Minibinder variants against a Brevibacillus BC1872 family protein

Target, the BC1872 family protein: MTMTEQQIVVTLATKVMGWSKEQIDFLYPAWNPLQNIADAWMIVEKFKTLRETNYLAYLVFYEHIPSSIYAITPRTICDAALEALELVA

Starting binder, 68 residues: MSKEEFKQVALQVAFFLEVHAKKAGNIELVEKIEKMSDEELLEFMKEQAKYYPELEEYVKIFEEYLSQ

Co-folded model of the target and the binder:
């Protein structure tokens, strides 16, 4: 099953950031964690808050982050987030 | 380098170090890194560059920016 870029952004906005569909329709493509590192850091910060409330999601997220500093990108951050969401769902 | 650009570099370095600390099972270190100032992170990454040579260029970036 392959998600489009827009489907990925909507999923992350709703399932990680807690935003409504209407908010995302207004914000996208200006907010796009697949393309913009600052937006991806918002996702990282949300997962850090899960350390106390959903440790499994936090753990899975960190386990899927690449070990090379050069491979830590907006896309690889988003991919790790999607892996963590799959386990929580 | 702008303040915003530096902030992104600092976040990337900190996250890189946190990922390695987490994979080593050292949650205390993860939490410590999260609370470091830019100056504390610079000193920590200088020490860590012995183990992660890719950090050497980031040390130079930090030294240049923080010396202003």
């Amino acid at each position: 099953m392959t998600m489009t870029e827009q489907q990925i952004v909507v999923t992350l906005a709703t399932k990680v950031m807690g935003w409504s569909k209407e908010q995302i329709d207004f914000l996208y493509p200006a907010w796009n964690p697949l393309q913009n590192i600052a937006d991806a850091w918002m996702i990282v910060e949300k997962f850090k808050t899960l350390r106390e409330t959903n440790y499994l999601a936090y753990l899975v997220f960190y386990e899927h982050i690449p070990s090379s500093i050069y491979a830590i990108t907006p896309r690889t951050i988003c991919d790790a987030a999607l892996e963590a969401l799959e386990l929580v769902a | 380098m702008s303040k915003e650009e530096f902030k992104q570099v600092a976040l990337q370095v900190a996250f890189f170090l946190e990922v390695h600390a987490k994979k080593a099972g050292n949650i205390e270190l993860v939490e410590k890194i999260e609370k470091m100032s830019d100056e504390e992170l610079l000193e920590f990454m200088k020490e860590q560059a012995k183990y992660y040579p890719e950090l050497e260029e980031y040390v130079k970036i930090f030294e240049e920016y923080l010396s202003q």

The target site was mostly helical, with a hydrophobic surface formed by Trp41, Val44, Phe61, Tyr62, Ile65, Ile69 and Ile72. Beside it lay the charged Glu45, Lys48 and Arg51, and a loop offering backbone hydrogen bonds at Ile65 and Ser67. The starting binder laid helix 1 across this surface through its Phe15, Phe16 and Val19. Acidic residues on helix 2 met target Arg51, and helix 4 rested against target Ile69 and Tyr70.

All structures and binding effects described here were computed predictions, not measurements. Each variant was made from the best binder so far, the incumbent, and compared with it.

1. With glutamine in place of His20, predicted binding was essentially unaffected. On binder helix 1, histidine had packed against target Ser67 and hydrogen-bonded to its backbone. Glutamine kept the bond without the packing, and binder Lys23 gained a bond to the same serine. Either polar side chain seemed able to serve this loop. His20 stayed.

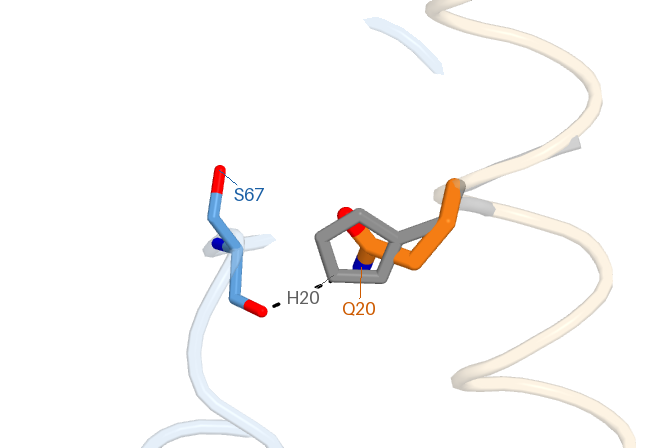
Glutamine in place of His20 near target Ser67, with the old side chain gray, the new one orange and the target blue. Here and below, any dashes link polar atoms that lie close in one sampled model; the text follows the consensus of the predictions, so the two can differ.

2. Scoring glutamate in place of Leu11 and isoleucine in place of Leu55 suggested unchanged binding. On helix 1, glutamate still lay against target Trp41 but brought its negative charge near target Glu45. Position 55, on helix 4, only grazed target Ile69 with either side chain. New contacts elsewhere, including binder Val13 against target Ile69, may have offset the repulsion and a lost hydrogen bond from binder Gln12. Neither mutation was kept.

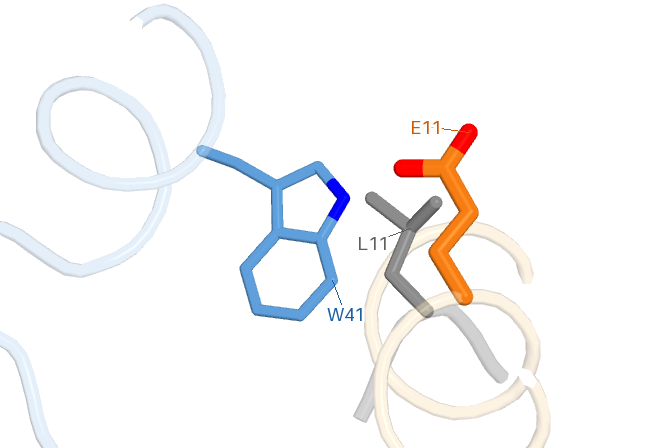
Glutamate in place of Leu11, beside target Trp41.

3. Threonine in place of Gln8, with serine in place of Glu54, was likely a large setback. Gln8 on helix 1 had touched target Ile37 and hydrogen-bonded to Trp41, while Glu54 on helix 4 had packed against target Ile69 and Tyr70. The shorter side chains may have fallen out of reach, but the variant could not be placed reliably on the target, and neither mutation could be singled out. Both were dropped.

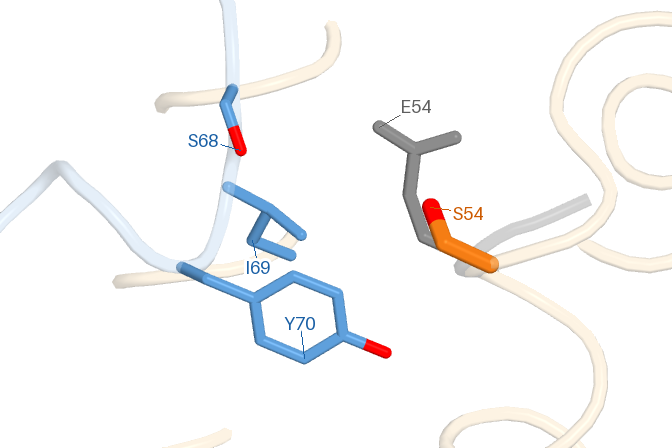
Serine in place of Glu54, with target Ser68, Ile69 and Tyr70.

4. The variant with aspartate in place of Glu18 had far lower predicted affinity than the incumbent. One methylene shorter, this helix 1 residue kept its salt bridge to target Lys48 but lost its hydrogen bond to target Tyr62. Binder Glu34 also lost its bridge to target Arg51. Since the charge was unchanged, reach probably mattered, and Glu18 was retained.

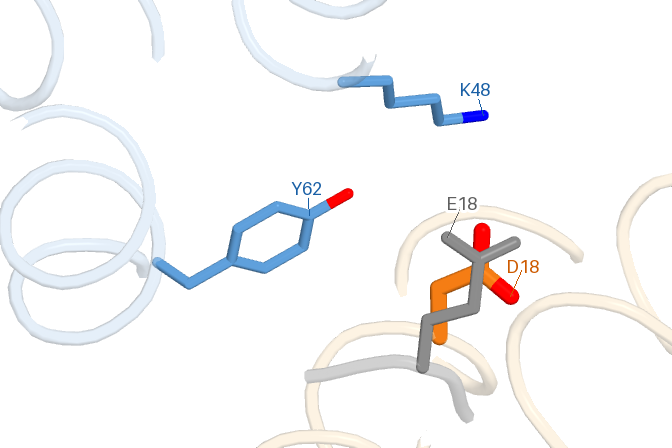
Aspartate in place of Glu18, with target Lys48 and Tyr62.

5. With glutamine in place of Val19 and isoleucine in place of Glu31, modelled binding suffered badly. Val19 on helix 1 had nestled against target Tyr62 and Ile65, and Glu31 on helix 2 had paired with target Arg51. No dependable bound arrangement emerged. A polar amide on a hydrophobic patch and the removal of a charge partner were both plausible causes, and the pair was discarded.

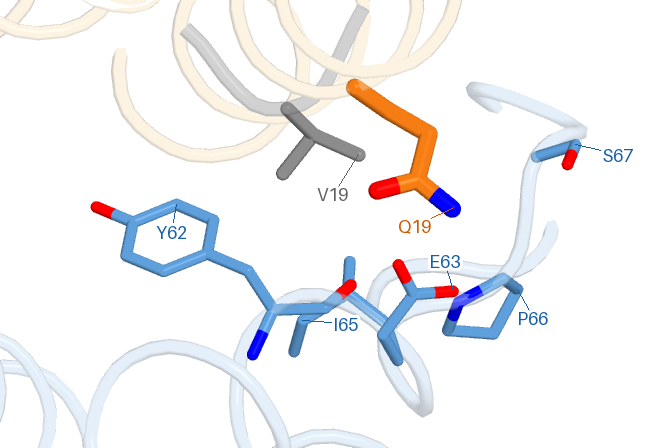
Glutamine in place of Val19, near target Tyr62, Ile65 and their neighbours.

6. Scoring arginine in place of Phe16 and aspartate in place of Glu34 suggested much poorer binding. Phe16 on helix 1 had covered target Ser68, Ile69 and Ile72, while Glu34 on helix 2 had bridged to target Arg51. Burying a charge against two isoleucines would probably be costly, though the complex was too uncertain to read and the shorter acid could have contributed. The incumbent stood.

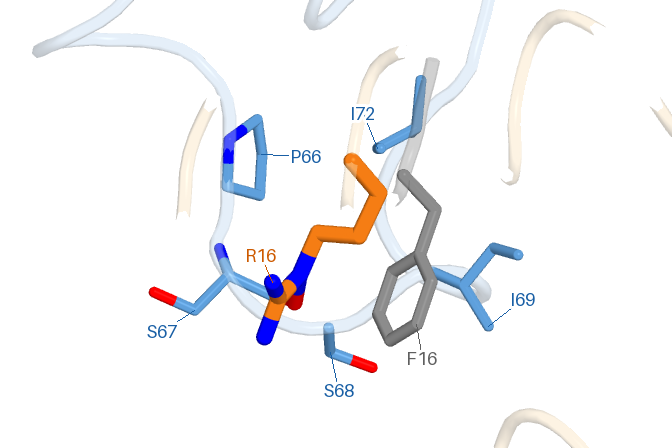
Arginine in place of Phe16, near target Ser68, Ile69 and Ile72.

7. Aspartate in place of Glu31, with methionine in place of Glu57, was likely an improvement. Asp31 kept the salt bridge to target Arg51 and no longer sat close to the like charge of target Glu52. On helix 4, Met57 preserved the packing against target Tyr70 without the hydrogen bond. Elsewhere, binder Lys22 reached target Tyr55 and binder Glu54 gained a backbone hydrogen bond with target Tyr70, while binder Glu18 and Glu34 let go of target Tyr62 and Arg51, respectively. Reduced repulsion may have helped, but the mutations were not separated. Both were carried forward.

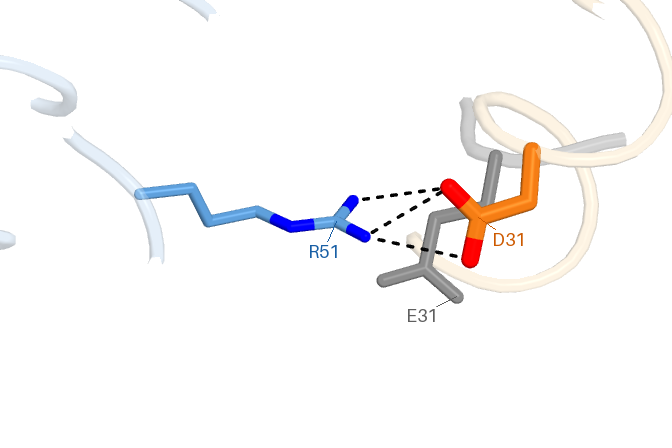
Aspartate in place of Glu31, with target Arg51.

8. The variant with isoleucine in place of Gln8 had lower computed affinity than the incumbent. Isoleucine still touched target Ile37 but could not hydrogen-bond to target Trp41, and binder Gln12 lost its packing on that ring as well. The combined loss around the tryptophan was a possible explanation. Isoleucine was not kept.

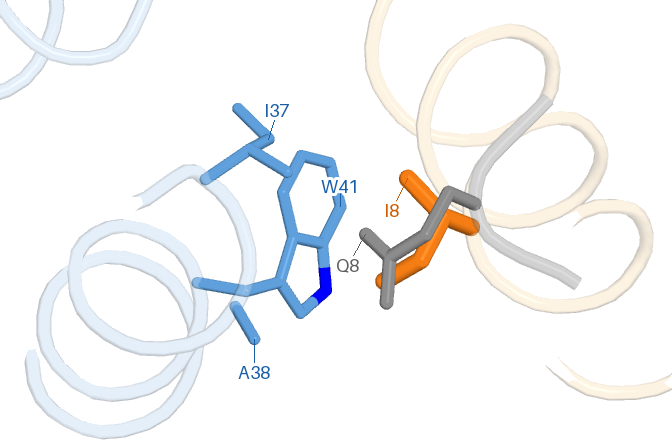
Isoleucine in place of Gln8, with target Ile37, Ala38 and Trp41.

9. With arginine in place of Glu34, predicted binding suffered greatly. In the incumbent, Glu34 packed against target Lys48 and formed a salt bridge with it. Arginine found a new partner in target Glu45 but held its positive charge beside the lysine, and binder Gln12 and Glu54 each lost a contact. The new bridge apparently could not pay for the charge reversal, so Glu34 stayed.

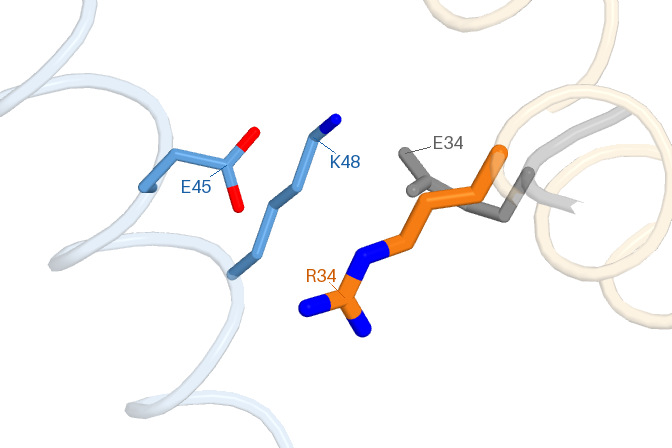
Arginine in place of Glu34, with target Glu45 and Lys48.

10. Scoring asparagine in place of Gln8 and arginine in place of Lys23 suggested better binding. Lys23 on helix 1 had touched target Glu63 and bonded to the backbone of target Ile65. Arginine bonded to the target backbone at Tyr62, Glu63 and Ile65, as suits a broad guanidinium group facing carbonyl oxygens. Asn8 kept contact with target Ile37 but lacked the bond to Trp41. Arginine looked the likelier contributor, though it was not tested alone. Both entered the incumbent.

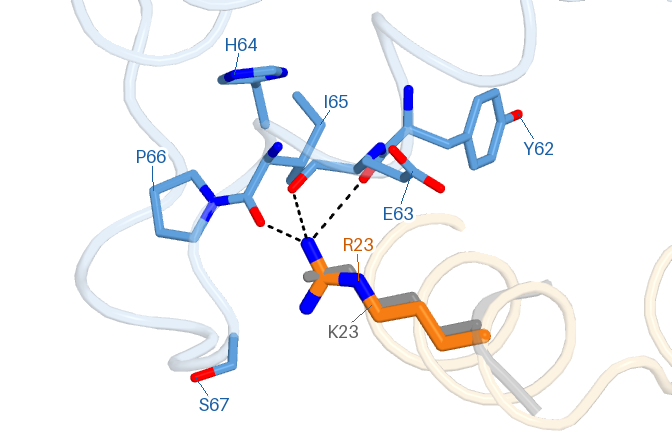
Arginine in place of Lys23, along target Tyr62 through Ser67.

11. Phenylalanine in place of Gln12, with lysine in place of Arg23, was likely a major setback. On helix 1, phenylalanine packed against target Trp41, Ile69 and Ile72 but gave up glutamine's bonds to the backbones of both isoleucines. Lysine bonded to target Ile65 and Ser67, losing the backbone bonds at Tyr62 and Glu63. Either the ring's bulk or the thinner hydrogen-bond network could have been responsible. Neither mutation was adopted.

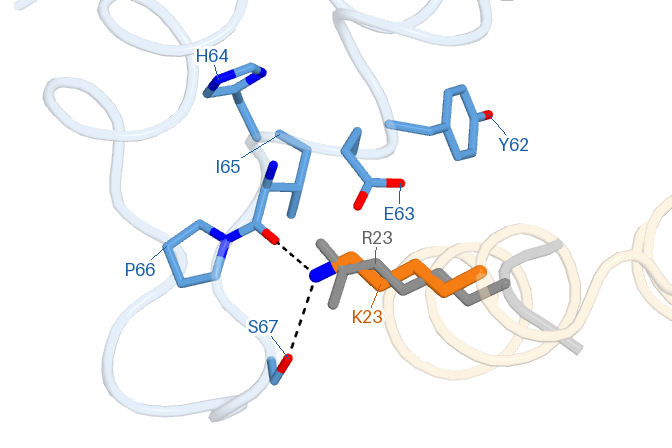
Lysine in place of Arg23, along target Tyr62 through Ser67.

12. The variant with leucine in place of Arg23 and serine in place of Glu34 had far lower predicted affinity. Neither new residue held a lasting contact with the target. Leucine had no side-chain donors for the target backbone, and serine lacked the length and charge to pair with target Lys48. Losing both polar anchors probably outweighed a new contact between binder Phe16 and target Ser67. The incumbent was retained.

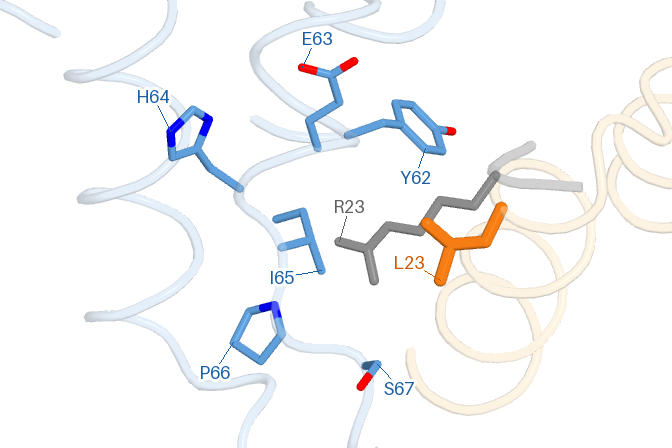
Leucine in place of Arg23, along target Tyr62 through Ser67.

13. With tyrosine in place of Leu11, modelled binding improved. Leucine had touched only target Trp41. Tyrosine spread over target Trp41, Val44 and Glu45 and hydrogen-bonded to Glu45 and Lys48, while binder Asn8 gained a bond to the tryptophan. A ring tipped with a hydroxyl seemed well matched to this border between hydrophobic and charged surface. Tyr11 was carried forward.

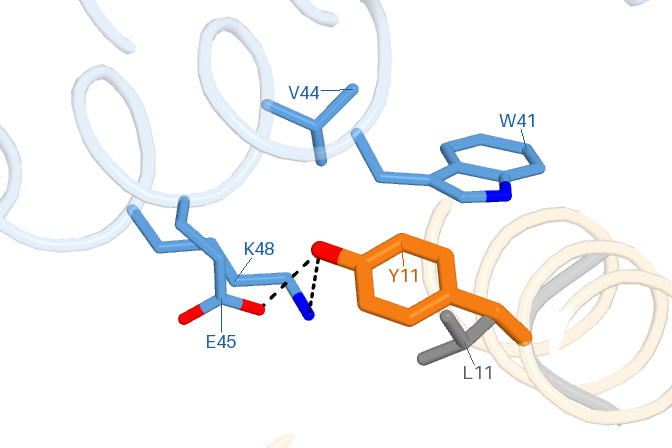
Tyrosine in place of Leu11, with target Trp41, Val44, Glu45 and Lys48.

14. Scoring leucine in place of both Gln12 and Lys22 suggested better binding. Leu12 gave up the hydrogen bonds to the target backbone but packed against target Ile72 as well as Trp41 and Ile69. Further along helix 1, Leu22 added target Leu59 to the contacts lysine had made with target Tyr58 and Tyr62. Fuller hydrophobic coverage probably explained the gain, with each leucine's share unknown. Both were kept.

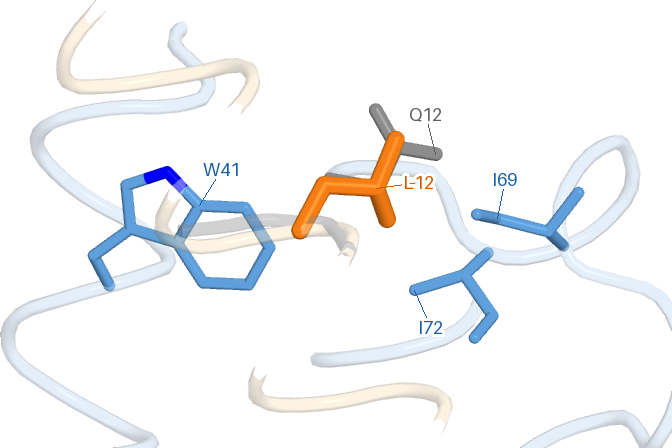
Leucine in place of Gln12, with target Trp41, Ile69 and Ile72.

15. Phenylalanine in place of Leu12, with proline in place of Glu54, was likely a large setback. Phenylalanine met the same target residues as leucine, but binder Asn8 lost target Ile37 and Trp41, and binder Tyr11 lost target Val44. Proline still touched target Tyr70, without the backbone hydrogen bond or the packing on target Ile69. New contacts from binder Tyr52 to that isoleucine apparently did not compensate, and the variant was dropped.

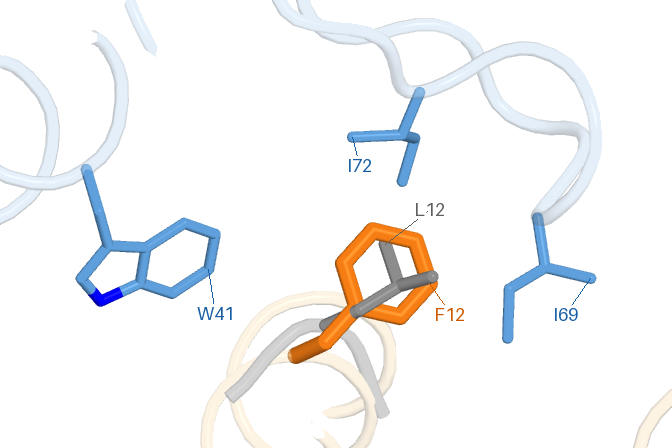
Phenylalanine in place of Leu12, with target Trp41, Ile69 and Ile72.

16. The variant with phenylalanine in place of Leu12 and valine in place of binder Tyr58 had lower computed affinity. On helix 4, the small valine scarcely reached target Ile69, where tyrosine had packed. Phe12 again kept leucine's partners, and the same Asn8 and Tyr11 contacts disappeared from the binder. That repetition suggested the ring was displacing this end of helix 1, although it was never tested alone. The incumbent stood.

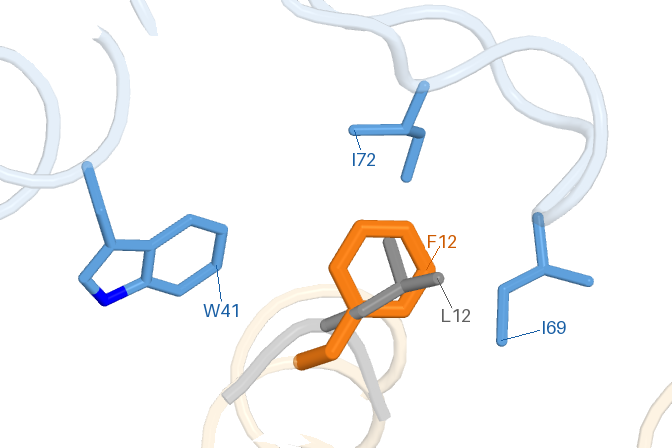
Phenylalanine in place of Leu12, beside target Trp41, Ile69 and Ile72.

17. With asparagine in place of Tyr11 and glutamate in place of Asp31, predicted binding was about the same. Asparagine touched only target Trp41, forfeiting tyrosine's wider packing and hydrogen bonds. Glu31 kept the bridge to target Arg51, binder Glu34 switched from target Lys48 to Arg51, and binder Arg23 lost a bond to target Ser67. The contacts did not explain why these losses cost so little. Neither mutation was kept.

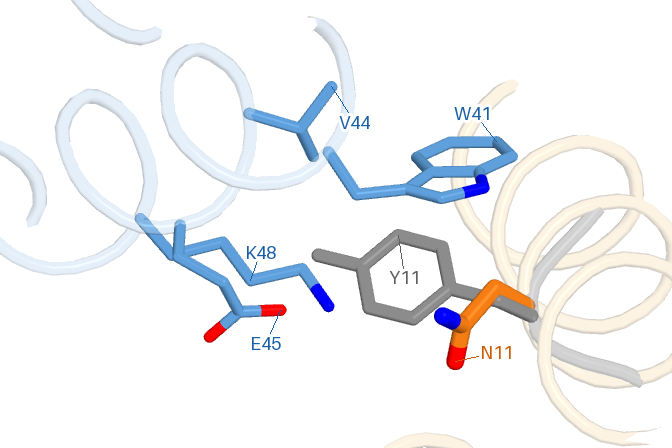
Asparagine in place of Tyr11, with target Trp41, Val44, Glu45 and Lys48.

The best design overall was variant 14: MSKEEFKNVAYLVAFFLEVHALRAGNIELVDKIEKMSDEELLEFMKEQAKYYPELEMYVKIFEEYLSQ

It carried Asn8, Tyr11, Leu12, Leu22, Arg23, Asp31 and Met57. Its predicted binding was far better than that of the starting binder, and its interface was modelled with confidence.

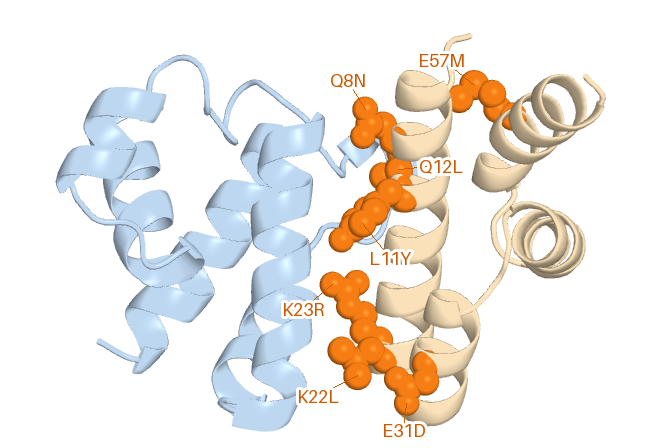
The final complex, with the target pale blue, the binder pale orange and side chains that differ from the start as orange spheres.

The predictions favored a hydrophobic face on binder helix 1. Phe15, Phe16 and Val19 covered the centre of the site, with Leu12 against target Trp41, Ile69 and Ile72, and Leu22 against target Tyr58, Leu59 and Tyr62. Phe15 made the broadest contact but was never varied. Tyrosine at binder position 11 was the only gain isolated by a single mutation, although a paired variant with asparagine there did about as well.

Around that face, the favored binder had an amide at position 8 near target Trp41, histidine or glutamine at 20, and arginine at 23 for the target backbone. It offered glutamates at 18 and 34 to target Lys48 and an acid at 31 to target Arg51, while its Glu54 and Tyr58 held helix 4 against target Ile69. Single mutations argued against isoleucine at 8, a shorter acid at 18 and a positive charge at 34. Less directly, paired mutations argued against phenylalanine at 12, polar or charged residues at 16 and 19, leucine at 23, serine or proline at 54, and valine at 58.